Q: How does a nanobody grip a patch of greasy side chains lying between a helix and a strand, with charged residues and backbone polar groups around its rim? The target is small ribosomal subunit protein uS10.

Target sequence: MPKIRIKLRGFDHKTLDASAQKIVEAARRSGAQVSGPIPLPTRVRRFTVIRGPFKHKDSREHFELRTHNRLVDIINPNRKTIEQLMTLDLPTGVEIEIKTVGGGR

Starting nanobody: EVKLVESGGGLVQPGGSLRLSCAASGSFFILLMMGWYRQTPGKQRDLVADITIDGSTNYGDSVKGRFTISRDNTKNTVYLQMNSLKPEDTAVYYCYGVGIGNVAYWGQGTQVTVSS

In silico complex, binder last:
Amino acid sequence: MPKIRIKLRGFDHKTLDASAQKIVEAARRSGAQVSGPIPLPTRVRRFTVIRGPFKHKDSREHFELRTHNRLVDIINPNRKTIEQLMTLDLPTGVEIEIKTVGGGR
Amino acid sequence: EVKLVESGGGLVQPGGSLRLSCAASGSFFILLMMGWYRQTPGKQRDLVADITIDGSTNYGDSVKGRFTISRDNTKNTVYLQMNSLKPEDTAVYYCYGVGIGNVAYWGQGTQVTVSS
Repeated sequence: MPKIRIKLRGFDHKTLDASAQKIVEAARRSGAQVSGPIPLPTRVRRFTVIRGPFKHKDSREHFELRTHNRLVDIINPNRKTIEQLMTLDLPTGVEIEIKTVGGGR
Repeated sequence: EVKLVESGGGLVQPGGSLRLSCAASGSFFILLMMGWYRQTPGKQRDLVADITIDGSTNYGDSVKGRFTISRDNTKNTVYLQMNSLKPEDTAVYYCYGVGIGNVAYWGQGTQVTVSS
């Protein structure tokens, strides 16, 4: 019984959630059962950049880079499901990883 | 950065068989659909076969019954078994794949030549 697991990653949570919702809606229109979107832990990376020609502590800038994650499972997808997913109009800045669960045919 | 690499082309006699392979690599690389198009000089690419991530297949009329497409999602690889080859099957065969959001990828092509 195939299940498609879709993981979405991005820096802009609004864009990420909109993209996840488009995926959910396309899958549901095809008659597939959908689980999610489920938020996964946000990855936070921190770094410091020194600005200007001097290495002075007052010229340092601190940045955080937040990578948001969402999970969508599509249960019993059919060919219509796959075709609708392929035709979605999704914005840039959303990275998508797809895996099959429960074996492939 | 998905890359598609074809292999298995070559010269074969009419009635013979070949098996083409196409491996996909990249950071987010399981593709919703993979398949093959072929092109003879001066003509547009024709669909040979495609297969979705769930295993559903589609074939061009001229190859139905002679060619079989399959995929191995654990290796992110698609295969085309070509049996009962005819001279009209001579072409450059291109692997292609499609992800979510209307993103398509093409291989560089592999030559298949069917002649005596």

A: It has to cover the nonpolar surface while finding partners for the polar groups it buries. The structures and outcomes here are all computed, and no experiment supports them. Numbering runs sequentially along each chain, with no antibody scheme, and residues belong to the binder unless marked as the target's. Each step is compared with the incumbent, the best design so far.

Q: Take S56D. In CDR2, Ser56 lies against target Arg79 and forms a backbone hydrogen bond with it.

A: Predicted affinity is about the same. Asp56 keeps those contacts and adds a salt bridge to the arginine. Asp50 already pairs with that charge, so a second acid may add little. The starting design remains the incumbent.

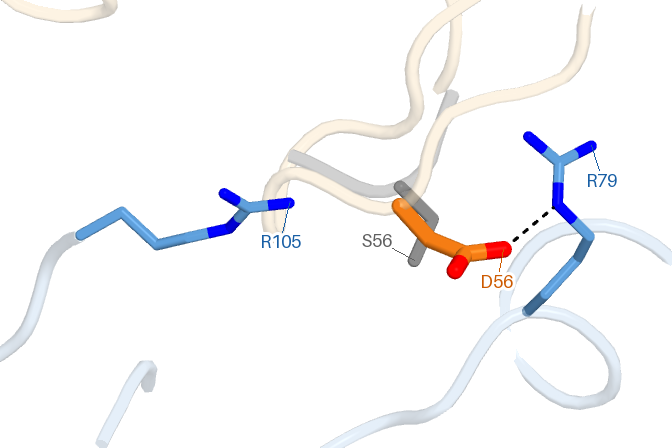
S56D beside target Arg79 and Arg105, with the old side chain gray, the new one orange and target residues blue. Throughout, dashed lines are the polar contacts of just the one model drawn; the text follows the consensus of the predictions, so the two can differ.

Q: What about V98S in CDR3, where Val98 rests on Met86 of the target's helix?

A: It ranks higher and becomes the incumbent. Ser98 still touches the methionine, while in CDR1 Phe29 gains contact with target Glu97 and Ile30 loses its packing against target Ile98. Removing a branched, nonpolar side chain may let the loops settle differently, though the local contacts don't explain the gain.

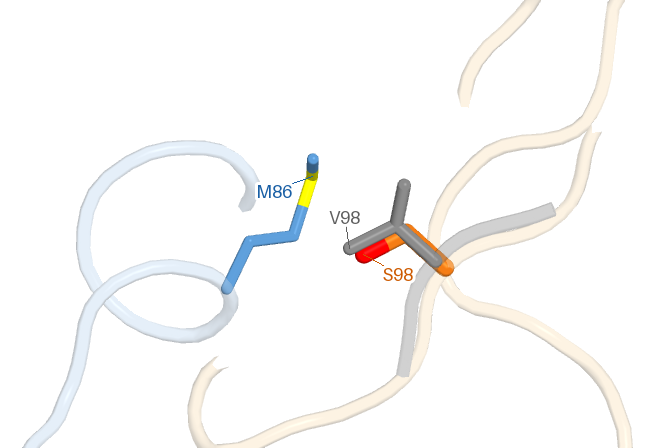
V98S next to target Met86.

Q: And I30Q/G99M? Ile30 has a backbone hydrogen bond with target Ile98 and leans on target Lys99. Gly99 only grazes target Met86.

A: The pair is predicted to boost binding, and both mutations carry forward. Gln30 retains the old contacts and adds hydrogen bonds to target Thr100, including its backbone. Met99 covers target Ile96 and Ile98. Elsewhere, Met33 reaches target Arg79, while Phe28 and Ile53 loosen from target Glu97 and Ile82, respectively. An amide plausibly suits the strand's polar groups and a methionine its greasy face, but neither can be credited alone.

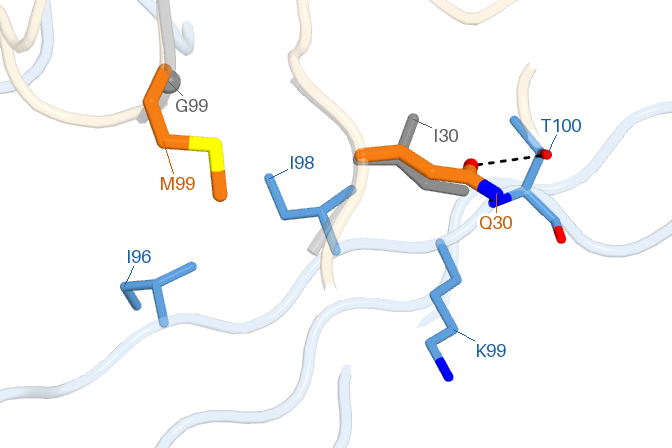
I30Q/G99M with target Ile96, Ile98, Lys99 and Thr100.

Q: How does F29S fare? The Phe29 ring lies against target Glu97.

A: Predicted affinity increases, so Ser29 joins the incumbent. It still touches the glutamate and now hydrogen-bonds to the backbone of target Ile98. Asn102 also gains a bond to the backbone of target Leu88, while Met33 leaves target Arg79. A small hydroxyl probably serves this polar stretch of strand better than an aromatic ring does.

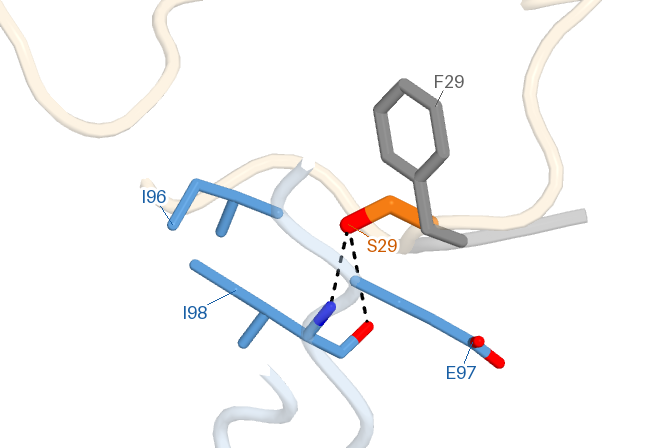
F29S alongside target Ile96, Glu97 and Ile98.

Q: Consider G101I. Gly101 in CDR3 makes a backbone-to-backbone hydrogen bond with target Leu85.

A: This ranks lower and is dropped. The bond disappears, and Ile101 merely brushes target Leu88 and Leu90. Met99 loses target Ile96, and Asn102 loses its hold on target Thr87. Glycine likely allows a close backbone approach that a bulky side chain disturbs.

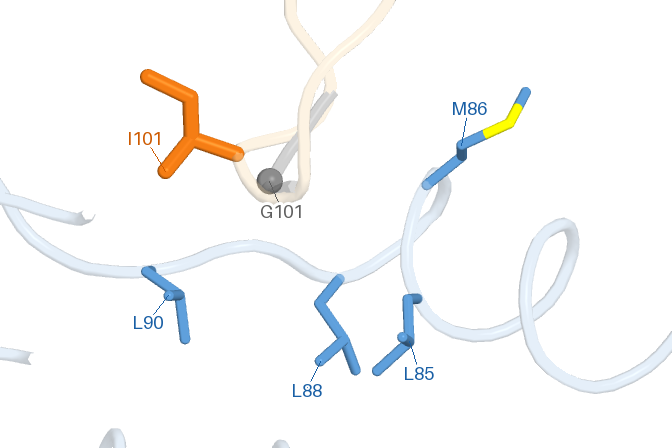
G101I near target Leu85, Met86, Leu88 and Leu90.

Q: What happens with Q30N/L32Y? Gln30 runs along target Ile98, Lys99 and Thr100, and Leu32 nestles among target Ile82, Leu85, Met86 and Ile98.

A: Predicted affinity decreases sharply, and the incumbent stays. No reliable binding arrangement emerges, so there are no new contacts to describe. Tyrosine may be too large and polar for the leucine's niche, and asparagine may be too short to reach target Thr100. Either or both could be responsible.

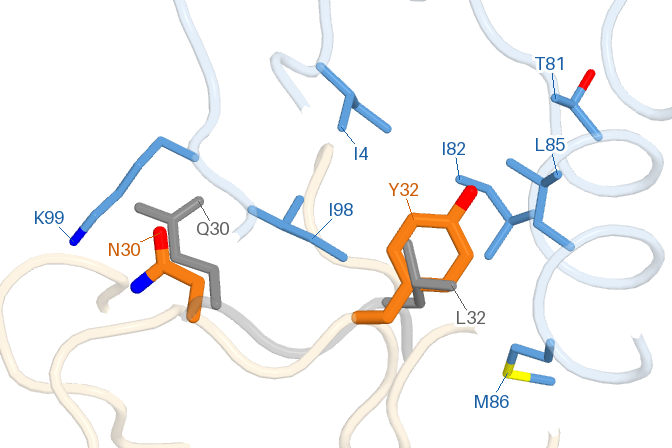
Q30N/L32Y with target Ile4, Thr81, Ile82, Leu85, Met86, Ile98 and Lys99.

Q: D50N removes a charge from CDR2, where Asp50 forms a salt bridge with target Arg79. What follows?

A: The ranking holds about level, and Asp50 stays. Asn50 hydrogen-bonds to the same arginine, which suggests that a neutral polar partner is enough here.

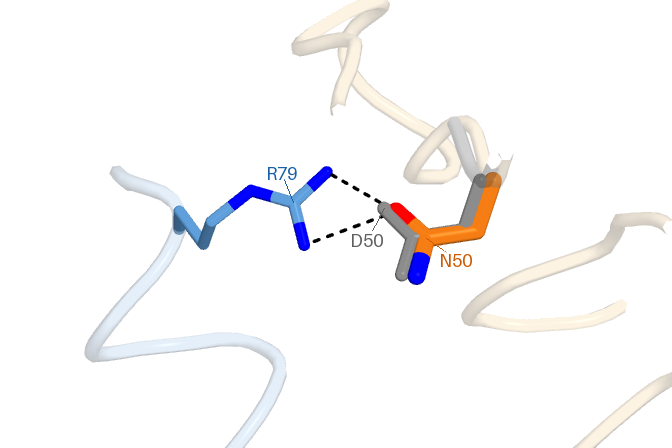
D50N facing target Arg79.

Q: And the same swap nearby, D54N? Asp54 sits against Pro77 in a target loop.

A: Again predicted affinity scarcely moves, and the mutation is not kept. Asn54 stays on the proline and adds a hydrogen bond to its backbone, but Ser56 loses one to target Arg79. The gain and loss may offset each other.

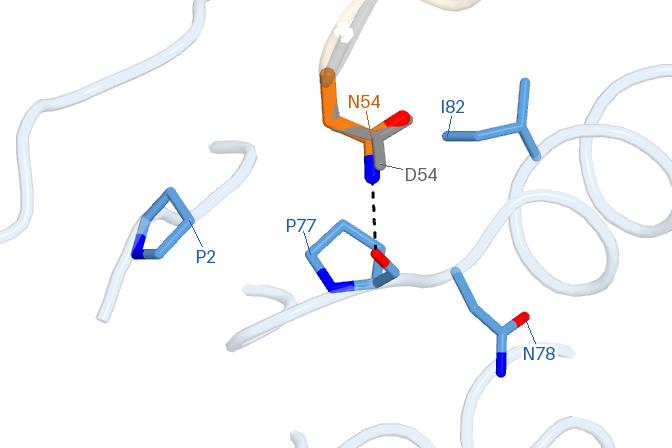
D54N among target Pro2, Pro77, Asn78 and Ile82.

Q: What does M33W do? Met33 in CDR1 contacts target Met86.

A: It is predicted to diminish binding, so methionine remains. Trp33 touches both target Met86 and Glu83, but Ser98 loses its contact with that methionine. The rigid indole may crowd a spot that a flexible chain shares comfortably with CDR3.

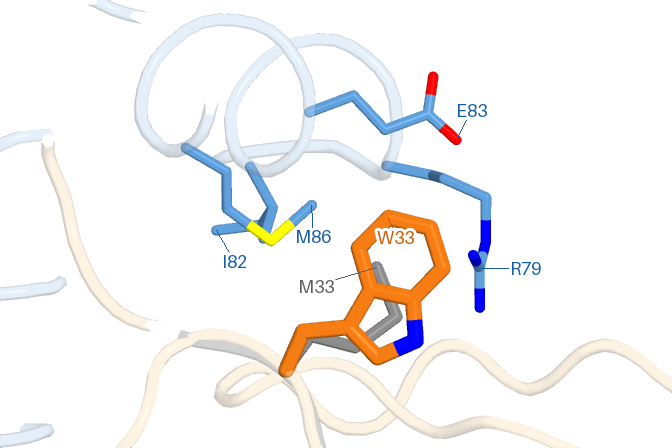
M33W beside target Arg79, Ile82, Glu83 and Met86.

Q: How about F28L? In the incumbent, Phe28 only skims target Glu97 and Lys99.

A: It ranks about the same and is left behind. Leu28 is just as marginal. Ile53 regains target Ile82, while Met99 slips off target Ile96. Position 28 seems too peripheral for this swap to matter.

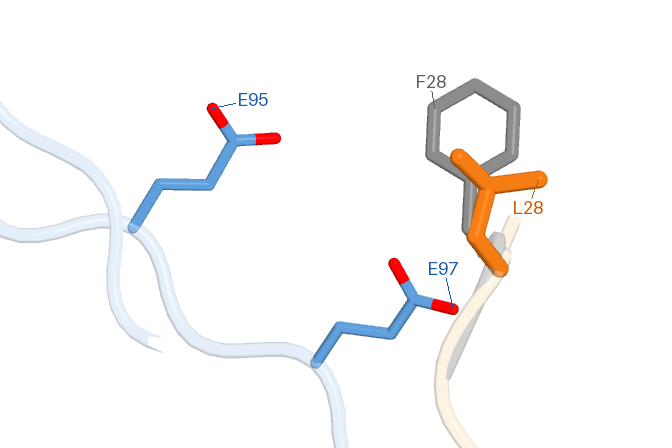
F28L near target Glu95 and Glu97.

Q: N58K puts a positive charge in CDR2, where Asn58 has only glancing contact with target Arg79. What is the result?

A: There is no clear change in predicted affinity, and Asn58 is retained. Lys58 brings a like charge close to the arginine, but water and the flexibility of both side chains may soften the repulsion.

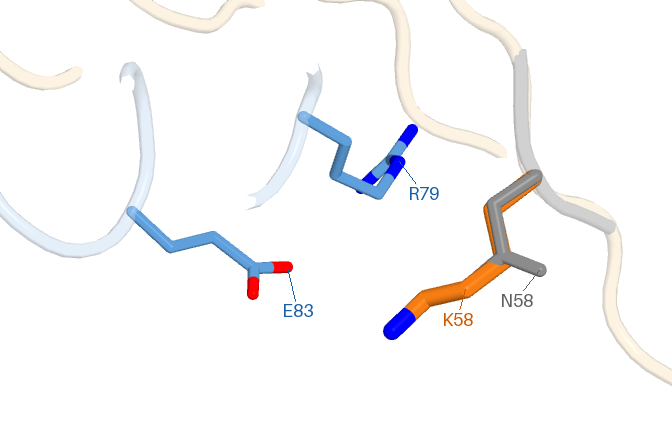
N58K with target Arg79 and Glu83.

Q: Take L32D/I100F. Leu32 occupies its nonpolar niche between helix and strand, and Ile100 in CDR3 reaches target Ile23, Leu85, Leu88, Leu90 and Ile96.

A: The variant ranks far lower, with no trustworthy model of the complex, and is discarded. Aspartate would put a charge among hydrocarbon side chains, and phenylalanine might overfill the space that isoleucine occupies. Both explanations are plausible, and this step cannot separate them.

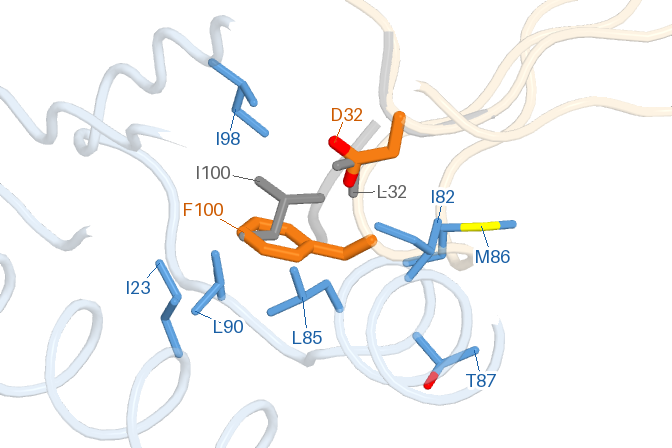
L32D/I100F laid onto the incumbent's pose, with target Ile23, Ile82, Leu85, Met86, Thr87, Leu90 and Ile98.

Q: What of S29V? Ser29 touches target Glu97 and hydrogen-bonds to the backbone of target Ile98.

A: Predicted affinity decreases, so serine stays. Val29 keeps the glutamate contact but has no hydroxyl for the bond. Farther off, Ile100 loses target Leu90, and Asn102 loses its bond to target Leu88. Since both phenylalanine and valine rank below serine, the hydroxyl probably matters beyond small size alone.

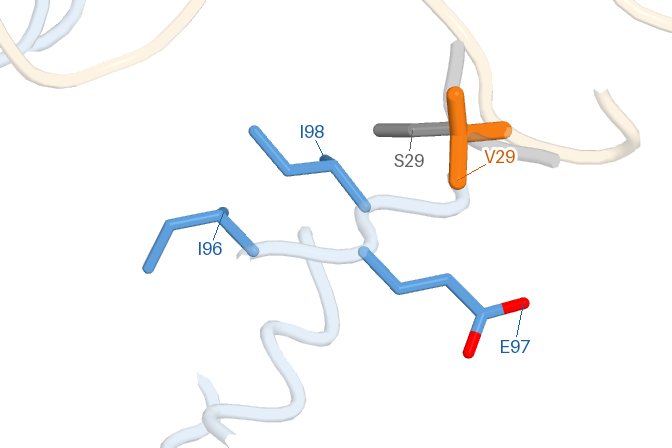
S29V against target Ile96, Glu97 and Ile98.

Q: And G101L, replacing the glycine whose backbone bonds to target Leu85?

A: That mutation is predicted to diminish binding and is set aside. Leu101 makes backbone hydrogen bonds with target Met86 and Leu88 instead, and lies against target Asp89 and Leu90. However, Ser98, Met99 and Ile100 lose target Met86, Ile96 and Ile23, respectively. As with isoleucine, making room for a side chain appears to shift CDR3 at the expense of its neighbors.

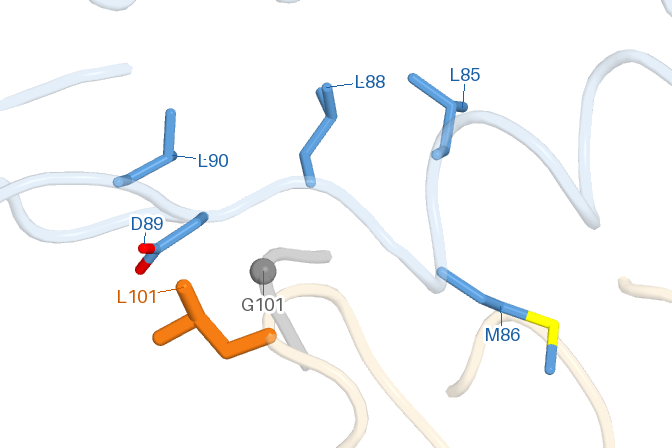
G101L with target Leu85, Met86, Leu88, Asp89 and Leu90.

Q: How does S98N compare, given that Ser98 rests against target Met86?

A: The two rank about equally, so Ser98 is kept. Asn98 maintains the methionine contact. Asn102 loses its hydrogen bonds to the backbone of target Thr87 and Leu88 at no evident cost, so those bonds may not be decisive by themselves.

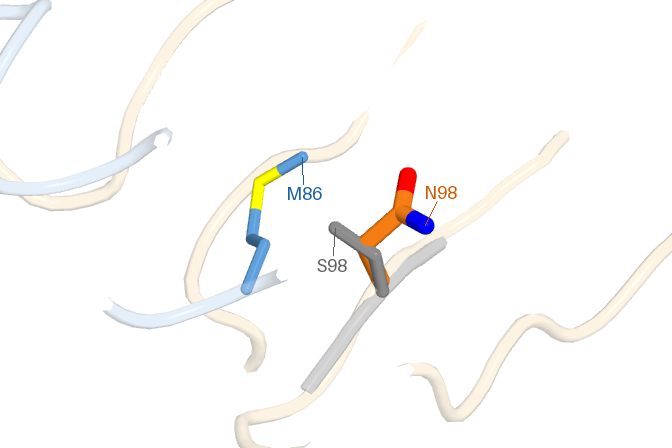
S98N beside target Met86.

Q: S98K places a longer, charged side chain by the same target methionine. What then?

A: Predicted affinity is essentially unchanged, as is the incumbent. Lys98 also touches target Met86. Ile53 gains target Ile82, while Asp54 leaves target Pro77, Ser56 drops a bond to target Arg79, and Met99 leaves target Ile96. Position 98 evidently accepts polar residues of varied length, so valine's drawback may have been its branching or nonpolar character.

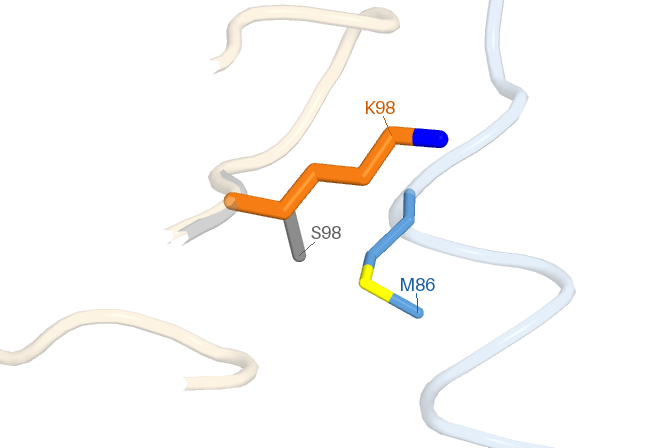
S98K beside target Met86.

Q: Consider S29Q/I100V. Ser29 bonds to the target's strand at Ile98, and Ile100 fills the hollow lined by target Ile23, Leu85, Leu88, Leu90 and Ile96.

A: Together they rank lower, and neither carries forward. Gln29 finds no lasting contact. Val100 keeps target Ile23 and Ile96 but misses the leucines. Thr52 also loses target Arg79, and Asn102 loses target Thr87. Glutamine may be too long for the strand bond and valine too short for the hollow, but their shares of the loss are unknown.

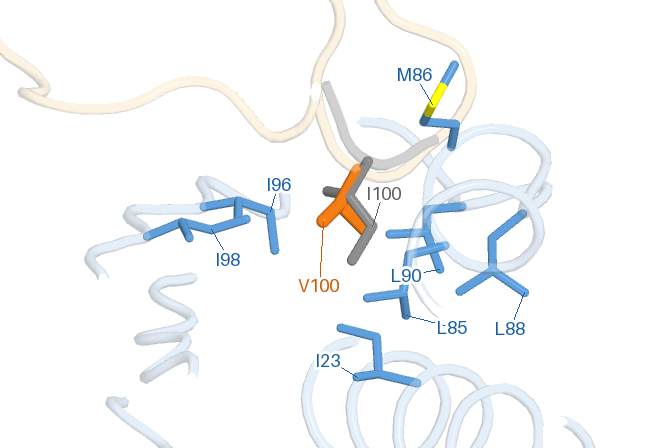
The I100V mutation of this pair, with target Ile23, Leu85, Met86, Leu88, Leu90, Ile96 and Ile98.

Q: What about L32E/N58Q? Leu32 contacts target Ile82, Leu85, Met86 and Ile98, while Asn58 sits at the fringe of target Arg79.

A: Predicted affinity decreases steeply, and the pair is rejected. Glu32 still lies against target Leu85, Met86 and Ile98 but misses Ile82, and Gln58 settles against the arginine. Ile100 loses target Leu90, and Asn102 loses target Thr87. Burying a carboxylate in nonpolar surroundings is the likelier cause, given that position 58 tolerated lysine, although L32E is not isolated here.

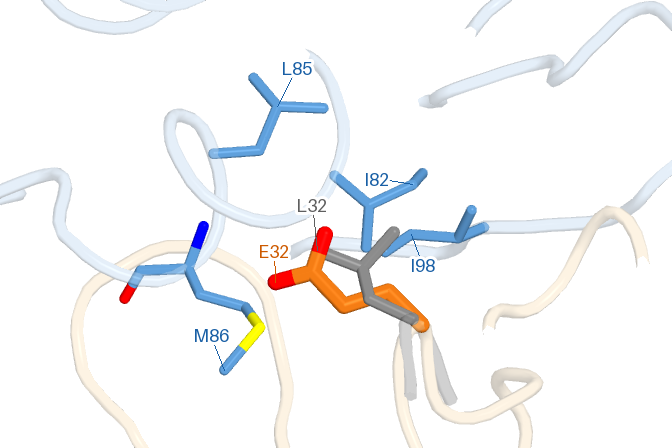
The L32E mutation of this pair, with target Ile82, Leu85, Met86 and Ile98.

Q: And N58E, which puts an acid where Asn58 hardly reaches target Arg79?

A: It ranks about level with the incumbent and is not adopted. Glu58 lies against the arginine and forms a salt bridge, but it also approaches the like charge of target Glu83. Ser56 loses a hydrogen bond to the arginine, and Ile53 gains target Ile82. With neither charge at position 58 making a clear difference, this looks like an exposed, tolerant edge.

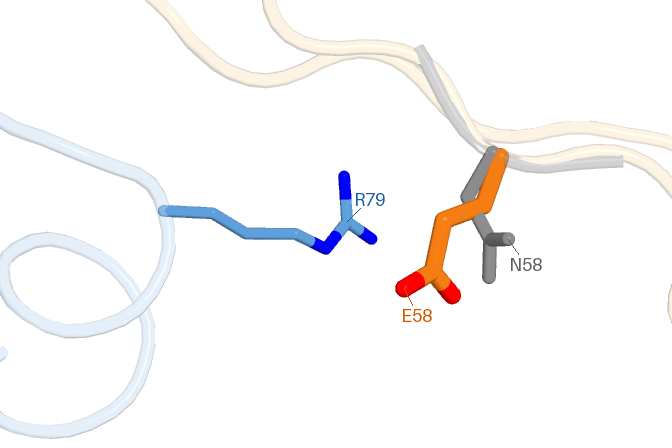
N58E next to target Arg79.

Q: Which design is best overall?

A: The one carrying F29S/I30Q/V98S/G99M. It ranks far higher than the start, and its interface is predicted with confidence.

Final nanobody: EVKLVESGGGLVQPGGSLRLSCAASGSFSQLLMMGWYRQTPGKQRDLVADITIDGSTNYGDSVKGRFTISRDNTKNTVYLQMNSLKPEDTAVYYCYGSMIGNVAYWGQGTQVTVSS

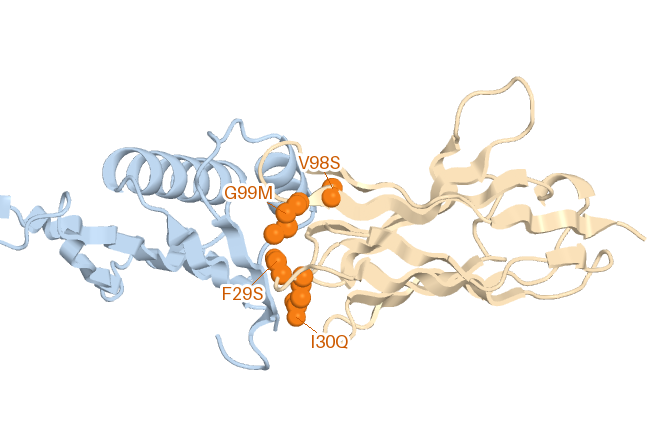
The whole final complex, with the target pale blue, the binder pale orange and the side chains that differ from the start as orange spheres.

Q: What does this target want from a binder?

A: The predictions favor an aliphatic center bordered by hydrogen bonds to the target's backbone. Leu32 and Ile100 fill the nonpolar surface between helix and strand, Met99 covers target Ile96 and Ile98, and flexible Met33 rests on target Met86. Along the strand, the favored design has a small hydroxyl at position 29 and a glutamine at 30 that reaches target Thr100. Glycine at 101 keeps CDR3 close to target Leu85, and position 98 prefers a polar residue to valine. Around target Arg79, polar partners suffice, and extra salt bridges bring no predicted gain.

The predictions argue against bulky side chains at 101, tryptophan at 33 and nonpolar residues at 29. They also discourage charges or aromatic rings at 32 and resizing Ile100, though that evidence comes only from paired mutations.